# Editing an antibody Fv against a UvrC family regulator

The target is a transcriptional regulator of the UvrC family from Enterococcus faecalis.

Target sequence: MVARKKYDHFGIEIGRWNRDNVVNKIECDCGQLANKVRGKHEFFECADCGRCYHKERGEYVIKKTI

Starting Fv, numbered sequentially along each chain: VH: QVQLQESGPGLVKPSETLSLTCTVSGGSVNDPYFHWGWIRQPPGKGLEWIGSIDHSGSTNYNPSLKSRVTISVDTSKNQFSLKMNSMTAADTAVYYCARINITLYLEDGLYVSAYNRYWGQGTLVTVSS VL: QSALTQPPSVSGAPGQRVAISCTGSSANIGDATDVHWYQQLPRTAPKLLIYGAEIRASGVPDRFSGSQSGTSASLVITGLQPEDEADYFCQSVDINTLALVFGTGTKVTVL

A model of the two together, with the target as the first chain:
Amino acid sequence: MVARKKYDHFGIEIGRWNRDNVVNKIECDCGQLANKVRGKHEFFECADCGRCYHKERGEYVIKKTI
Amino acid sequence: QVQLQESGPGLVKPSETLSLTCTVSGGSVNDPYFHWGWIRQPPGKGLEWIGSIDHSGSTNYNPSLKSRVTISVDTSKNQFSLKMNSMTAADTAVYYCARINITLYLEDGLYVSAYNRYWGQGTLVTVSS
Amino acid sequence: QSALTQPPSVSGAPGQRVAISCTGSSANIGDATDVHWYQQLPRTAPKLLIYGAEIRASGVPDRFSGSQSGTSASLVITGLQPEDEADYFCQSVDINTLALVFGTGTKVTVL
Repeated sequence: MVARKKYDHFGIEIGRWNRDNVVNKIECDCGQLANKVRGKHEFFECADCGRCYHKERGEYVIKKTI
Repeated sequence: QVQLQESGPGLVKPSETLSLTCTVSGGSVNDPYFHWGWIRQPPGKGLEWIGSIDHSGSTNYNPSLKSRVTISVDTSKNQFSLKMNSMTAADTAVYYCARINITLYLEDGLYVSAYNRYWGQGTLVTVSS
Repeated sequence: QSALTQPPSVSGAPGQRVAISCTGSSANIGDATDVHWYQQLPRTAPKLLIYGAEIRASGVPDRFSGSQSGTSASLVITGLQPEDEADYFCQSVDINTLALVFGTGTKVTVL
């Protein structure tokens, strides 16, 4: 399984050196970025493909929309 | 990328039915992640959402218009359509189609978001004798 | 369904800051829904400007910013430029009807 890329609010990839930075964006399965939804716990939406993600047990899981 | 284009008559007589079609290119009306919507704007006035449809044919309508609106989808032509009965002069407006990003999420309490990411250029419909 | 309330117009000189308010009810602006913003240039279709209360759409300059608190939202334009002269609409979802609800619109004039 390839690890999902994550980014801070500056768009800097979160890795070994900045592990404690807050995740603001994640790599979407479509190749674009999913942005954190304001005020929701670890919930992300990709405006390009419509996919949503929630962090569950340390992993970002696609959530169905209506 | 994704483009939407409205088509249909620009003039409708009072009491008759408006019929508009939106043709989608660069994307698919059968994509389960999006809804497809209609919005109108009377000249010099604000925007009014009419309704939307998803790939399965499930619809959602503005309650104030619901009694006379029908939205449908034709996946074989990659189109969706608006019919509005009993047109009056108050229905004179520019009509837009749009692709809607929609999110419904319940794990942290209710969250609902819908926004019109891509719009057609709009078509003026005039209701006149 | 009620429209979201916006001021009819705001104005500023080039380089100035203007703010556009958007006020609704707890059913259409609050913890359960986000406000989105559209820019409409004369005789054109609206264009998505801000979504999710604060996220700029692709290609939107960083002088545009959005915020939301309580039953209100705000669009702020800093460094106002002549091309910013347009109508601006906010929009949300009513959580009871699931209908999209637009604001009344604000004309921004650049002096």

Nothing here is measured in the laboratory: structures and outcomes alike are computational predictions.

## Round 1: phenylalanine in place of heavy Glu107

Heavy Glu107 forms a salt bridge with target Lys63 but lies near the like-charged Glu56. How does an uncharged ring compare?

Predicted affinity is about the same. Phenylalanine rests against target His54, and this contact, with the relief of repulsion, may offset the lost bridge. The starting design remains the template, the one each round builds on.

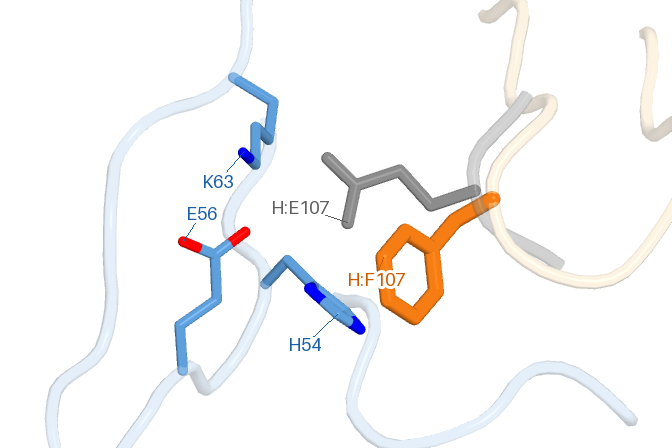
Phenylalanine (orange) in place of heavy Glu107 (gray), with target His54, Glu56 and Lys63 (blue). Throughout, dashed lines are the polar contacts of just the one model drawn; the text counts only contacts that most of the models share.

## Round 2: phenylalanine in place of heavy Tyr115

In CDR-H3, Tyr115 lies against target Glu45 and hydrogen-bonds to it. What happens without its hydroxyl?

The edit is expected to hurt and is dropped. The variant has no reliable pose, but phenylalanine cannot donate a hydrogen bond to the carboxylate, a likely cause.

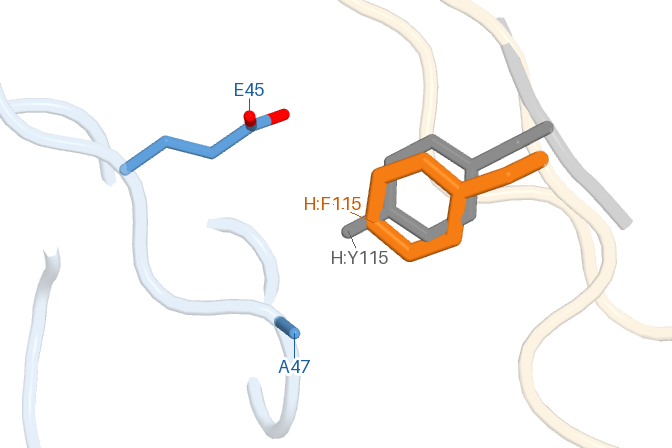
Phenylalanine in place of heavy Tyr115, with target Glu45 and Ala47.

## Round 3: tyrosine in place of heavy Arg99, methionine in place of heavy Thr103, phenylalanine in place of heavy Tyr111

Within CDR-H3, Arg99 grazes target Ala47 and Asp48, Thr103 meets target Phe43, and Tyr111 lies against target Val37 and Lys40. How do the three replacements fare?

Together they underperform in silico, so the template stays. The modelled placement is uncertain, and no single edit can be blamed.

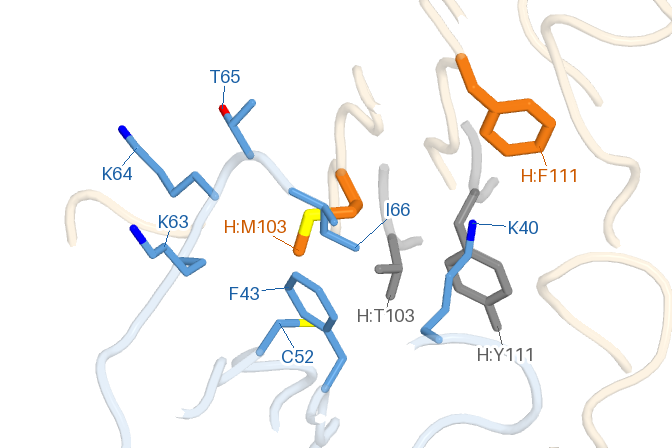
Methionine in place of heavy Thr103 and phenylalanine in place of heavy Tyr111, with target Lys40, Phe43, Cys52 and Thr65.

## Round 4: glutamine in place of heavy Tyr33, glutamate in place of light Gly52

Heavy Tyr33 in CDR-H1 covers target Gly50 and Arg51, while light Gly52 in CDR-L2 just reaches target Arg38. What do an amide and an acid do here?

They bring a large predicted loss and are discarded. With no trustworthy pose, lost ring packing and crowding at the former glycine are only possibilities.

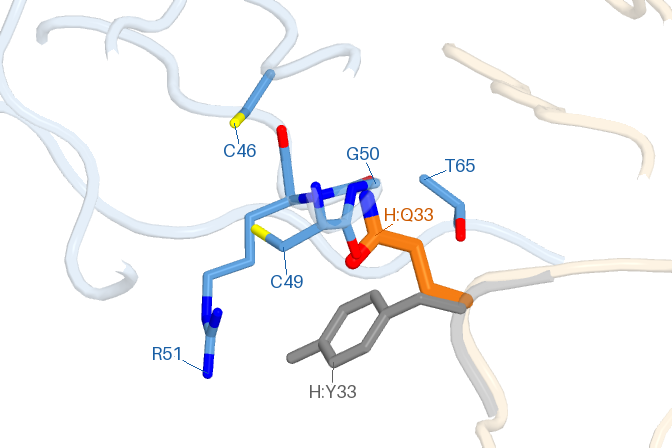
Glutamine in place of heavy Tyr33, overlaid on the template's pose, with target Cys49, Gly50 and Arg51.

## Round 5: leucine in place of heavy Thr103, arginine in place of heavy Tyr105

Both original CDR-H3 residues contact target Phe43. How do leucine and arginine suit that ring?

Predicted affinity is far lower, and neither edit is kept. A charge may sit poorly beside this hydrophobic patch, but the pose is unresolved and the effects cannot be separated.

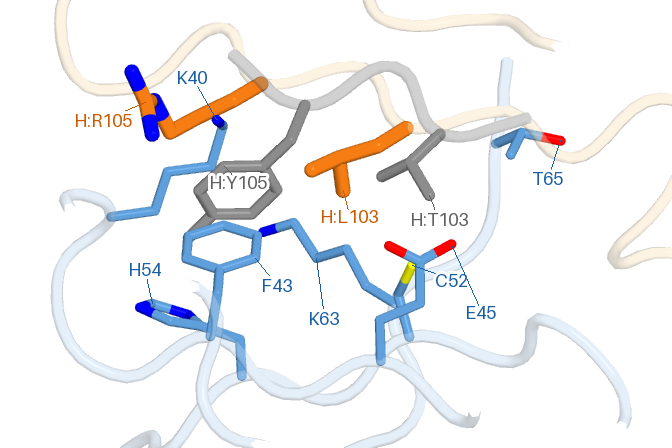
Leucine in place of heavy Thr103 and arginine in place of heavy Tyr105, with target Phe43, Glu45, Cys52 and His54.

## Round 6: tryptophan in place of heavy Tyr111, histidine in place of light Asp34

Heavy Tyr111 touches target Val37 and Lys40, and light Asp34 in CDR-L1 forms a salt bridge with target Arg38. What follows from introducing tryptophan and histidine?

The modelled interface deteriorates sharply, leaving the template unchanged. No dependable pose emerges; either larger side chain might fit badly, and the missing bridge need not be the cause.

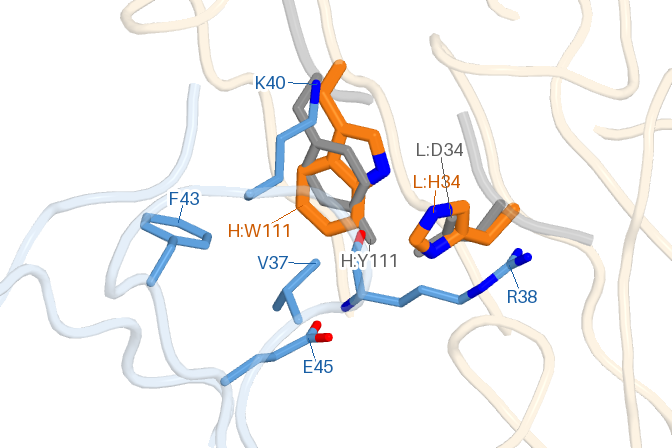
Tryptophan in place of heavy Tyr111 and histidine in place of light Asp34, with target Val37, Arg38 and Lys40.

## Round 7: leucine in place of heavy Arg117

Arg117 in CDR-H3 makes a salt bridge with target Asp48. What is the effect of a shorter, nonpolar side chain?

It is a predicted gain, and this variant becomes the template. Leucine only brushes target Ala47, so the contacts do not explain the result. Perhaps the bridge fails to repay the cost of stripping water from its charges.

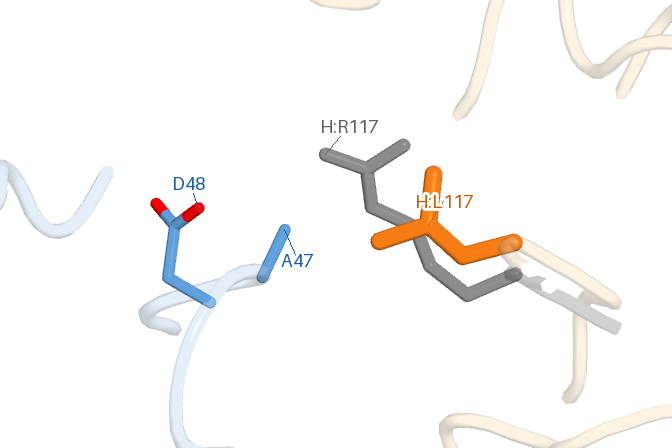
Leucine in place of heavy Arg117, with target Ala47 and Asp48.

## Round 8: glycine in place of heavy Arg99

Heavy Arg99 has only marginal contact with target Ala47 and Asp48. Does removing its side chain matter?

The edit is expected to hurt greatly, so arginine stays. The variant cannot be placed reliably, and such light contact hardly explains the loss. Arginine may support the base of CDR-H3, which glycine could loosen.

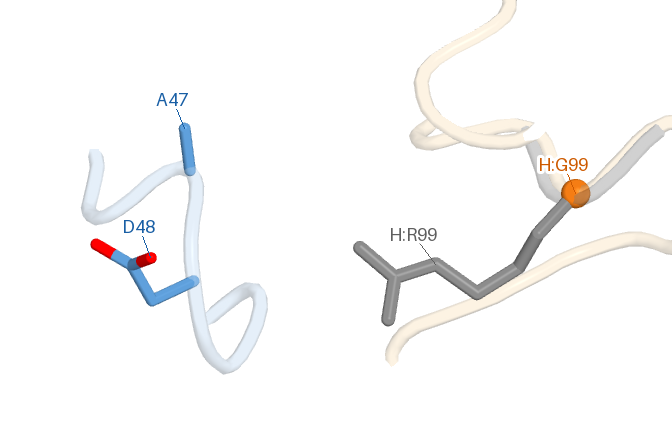
Glycine in place of heavy Arg99, overlaid on the template's pose, with target Ala47 and Asp48.

## Round 9: glycine in place of light Tyr51

Light Tyr51, a framework residue, hydrogen-bonds to target Asn35 and leans on Ala47. How does glycine do here?

It underperforms badly in silico and is set aside. No clear pose results, but losing both the hydroxyl's bond and the ring's surface is a plausible reason.

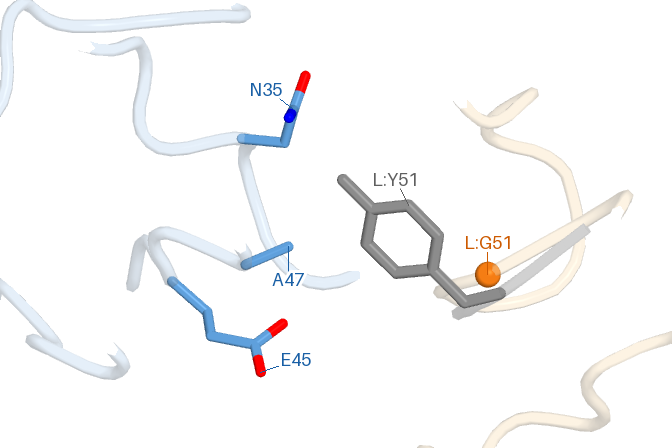
Glycine in place of light Tyr51, overlaid on the template's pose, with target Asn35, Glu45 and Ala47.

## Round 10: tyrosine in place of heavy Phe34, alanine in place of light Asp31

Heavy Phe34 in CDR-H1 sits against target Cys49 and Gly50; light Asp31 in CDR-L1 skims target Lys40. What comes of adding a hydroxyl and removing a charge?

The predicted loss is large, and the template holds. The complex is too uncertain to interpret, and either edit could be responsible.

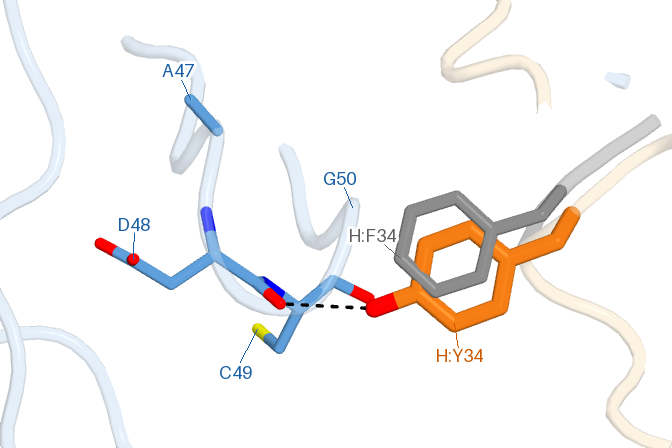
Tyrosine in place of heavy Phe34, with target Asp48, Cys49 and Gly50.

## Round 11: phenylalanine in place of heavy Ile102, isoleucine in place of heavy Thr103

In the template's CDR-H3, Ile102 grazes target Thr65, while Thr103 contacts target Phe43 and Thr65. How does more hydrophobic bulk fare?

The modelled interface improves, and both edits enter the template. Heavy Ile103 fits against target Phe43, Glu45, Cys52 and Thr65, and heavy Tyr115 gains contact with target Ala47. Heavy Phe102 only brushes target Thr65 and Ile66. Fuller packing probably contributes, though neither edit is tested alone.

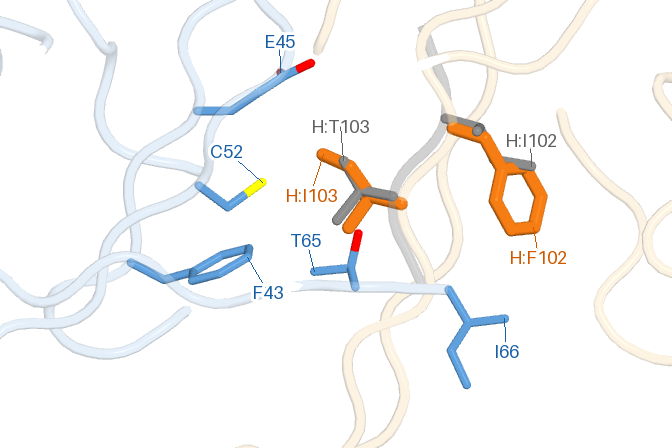
Phenylalanine in place of heavy Ile102 and isoleucine in place of heavy Thr103, with target Phe43, Glu45, Cys52 and Thr65.

## Round 12: threonine in place of heavy Phe34, methionine in place of heavy Tyr105, aspartate in place of heavy Leu110

Heavy Phe34 meets target Cys49 and Gly50, heavy Tyr105 meets target Phe43, and heavy Leu110 hydrogen-bonds through its backbone to target Lys40. What does replacing all three do?

Predicted affinity is lower, so none is retained. Methionine and aspartate preserve the old contacts, but threonine finds no lasting partner. Heavy Asp108 loses its bonds to target Lys40 and His41. These losses may outweigh a new bond from heavy Arg99 to the target Asp48 backbone and relieved repulsion at heavy Glu107.

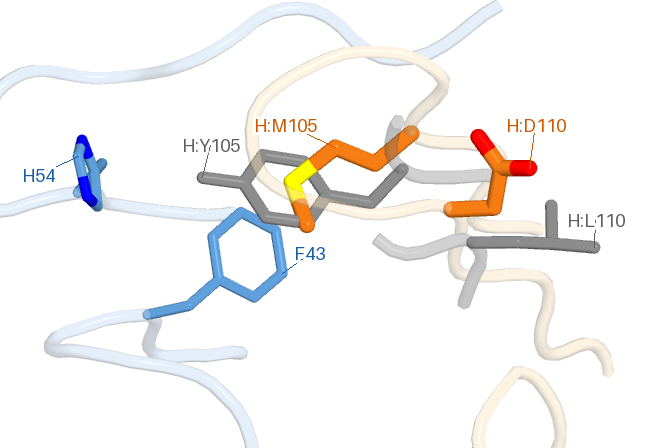
Methionine in place of heavy Tyr105 and aspartate in place of heavy Leu110, with target Phe43 and His54.

## Round 13: serine in place of heavy Leu104

Leu104 in CDR-H3 nestles against target Ile66. How does a small polar residue compare?

Serine gives a predicted loss and is dropped. It still touches target Ile66 and adds a hydrogen bond between their backbones, while heavy Leu110 loses its bond to target Lys40. The smaller hydrophobic surface is a likely cost.

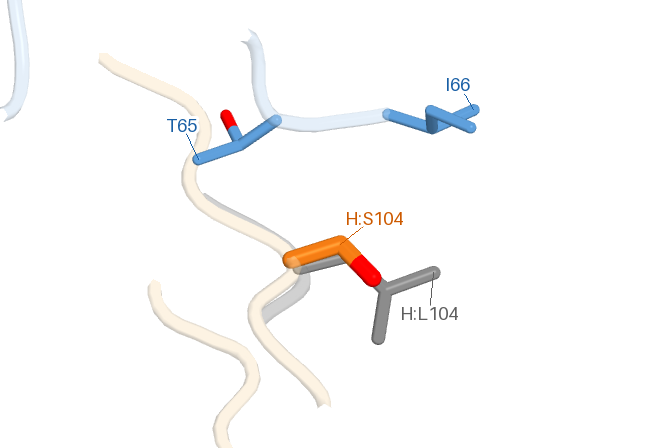
Serine in place of heavy Leu104, with target Thr65 and Ile66.

## Round 14: threonine in place of heavy Phe102 and Tyr105, leucine in place of light Tyr51

Heavy Phe102 skims target Thr65 and Ile66, heavy Tyr105 contacts target Phe43, and light Tyr51 engages target Asn35 and Ala47. What happens without these three rings?

The modelled interface deteriorates, and the template stands. Heavy Thr102 makes a backbone hydrogen bond to target Thr65, and heavy Thr105 still meets target Phe43. Light Leu51, however, loses the bond to target Asn35 and scarcely reaches Glu45 and Ala47. Bonds from heavy Leu110 to target Lys40 and light Gln68 to target Arg38 also vanish, so the cost may be shared.

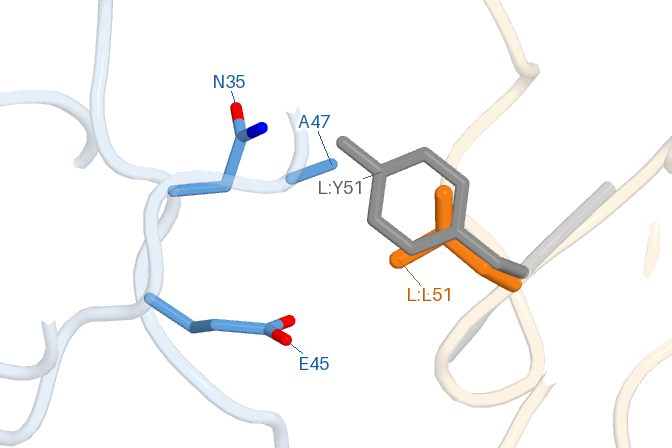
Leucine in place of light Tyr51, with target Asn35, Glu45 and Ala47.

## Round 15: glutamate in place of heavy Asp108, valine in place of heavy Leu117

In CDR-H3, Asp108 hydrogen-bonds with target Lys40 and His41, and Leu117 grazes target Ala47. Do a longer acid and a shorter hydrophobe change anything?

The pair performs about equally in silico and is not adopted. Glutamate touches both partners but bonds only to His41; valine still grazes Ala47. Heavy Leu110 loses its bond to target Lys40, perhaps balanced by new contacts from heavy Arg99 to target Asp48 and heavy Glu107 to target Lys63.

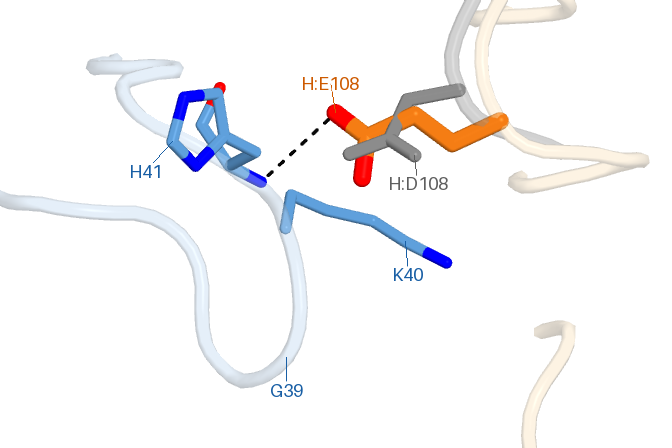
Glutamate in place of heavy Asp108, with target Gly39, Lys40 and His41.

## Round 16: tyrosine in place of heavy Phe34

Heavy Phe34 still lies against target Cys49 and Gly50. What does tyrosine do on its own?

It is expected to hurt, so phenylalanine stays. Tyrosine hydrogen-bonds to the backbone of target Asp48 and Cys49 and rests on Cys49, but leaves Gly50. The new bonds may not repay burying a hydroxyl and shifting the ring.

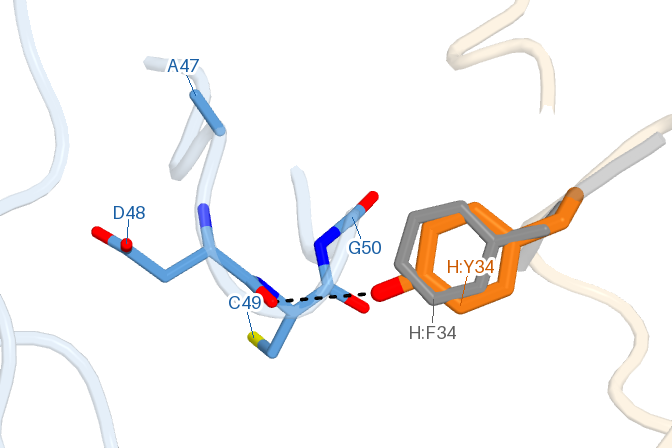
Tyrosine in place of heavy Phe34, with target Ala47, Asp48, Cys49 and Gly50.

## Round 17: isoleucine in place of heavy Leu104

Heavy Leu104 contacts target Ile66. Does the branching of its side chain matter?

Predicted affinity is essentially unchanged, and the template keeps leucine. Isoleucine makes the same contact. Taken with serine's result, this suggests that hydrophobic bulk matters more than exact shape.

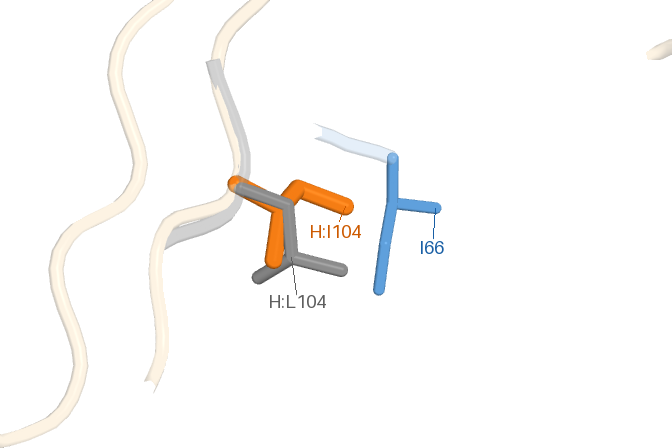
Isoleucine in place of heavy Leu104, with target Ile66.

## Round 18: leucine in place of heavy Phe34 and Asn116, serine in place of light Asp34

Heavy Phe34 touches target Cys49 and Gly50, Asn116 in CDR-H3 has no consistent target partner, and light Asp34 forms a salt bridge with target Arg38. How do two leucines and a serine fare?

They outperform the template in silico and are carried forward. Heavy Leu34 keeps contact with target Cys49, heavy Leu116 finds no steady partner, and light Ser34 just reaches target Arg38. Elsewhere, heavy Tyr33 gains contact with target Ile62, and heavy Arg99 hydrogen-bonds to the backbone of target Ala47 and Asp48. The benefit may come from neighbours settling differently, but no one edit can be credited.

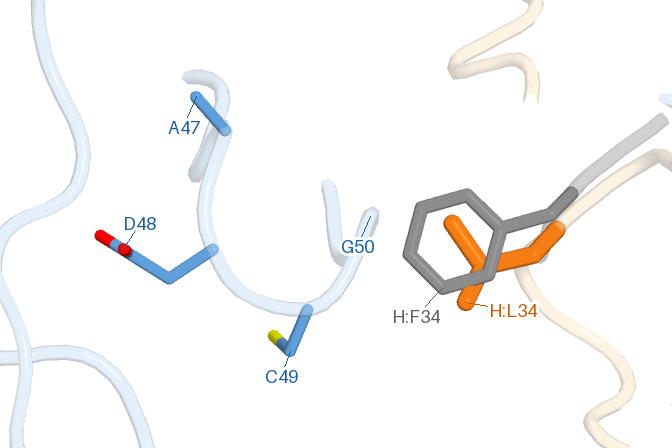
Leucine in place of heavy Phe34, with target Ala47, Asp48, Cys49 and Gly50.

## What this target wants from a binder

The round 18 design is best overall and far outperforms the start in silico. It carries heavy Leu34, Phe102, Ile103, Leu116 and Leu117, with light Ser34.

Final Fv: VH: QVQLQESGPGLVKPSETLSLTCTVSGGSVNDPYLHWGWIRQPPGKGLEWIGSIDHSGSTNYNPSLKSRVTISVDTSKNQFSLKMNSMTAADTAVYYCARINFILYLEDGLYVSAYLLYWGQGTLVTVSS VL: QSALTQPPSVSGAPGQRVAISCTGSSANIGDATSVHWYQQLPRTAPKLLIYGAEIRASGVPDRFSGSQSGTSASLVITGLQPEDEADYFCQSVDINTLALVFGTGTKVTVL

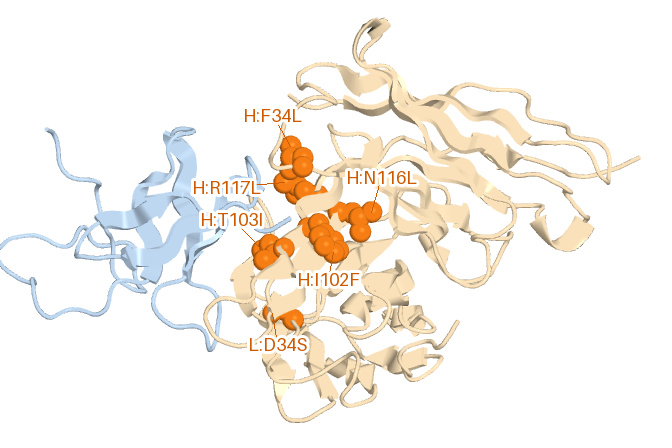
The final complex, with the target pale blue, the binder pale orange and side chains that differ from the start as orange spheres.

The predictions favor hydrophobic packing from CDR-H3: heavy Ile103 and Tyr105 around target Phe43, leucine or isoleucine at heavy position 104 against target Ile66, and heavy Tyr111 over target Val37 and Lys40. They also favor hydrogen-bonding tyrosines, with heavy Tyr115 facing target Glu45 and light Tyr51 facing target Asn35. Along the target stretch from Ala47 to Arg51, the preferred arrangement keeps heavy Arg99 and Tyr33, with a nonpolar side chain at heavy position 34.

The single edits argue against glycine at heavy 99 or light 51, serine at heavy 104, phenylalanine at heavy 115 and tyrosine at heavy 34. Evidence for heavy Tyr33, Ile103, Tyr105 and Tyr111 is less direct, since those positions change only alongside others. The starting salt bridges appear replaceable, and the predictions favor preserving close packing and the tyrosine hydrogen bonds over keeping every charge pair.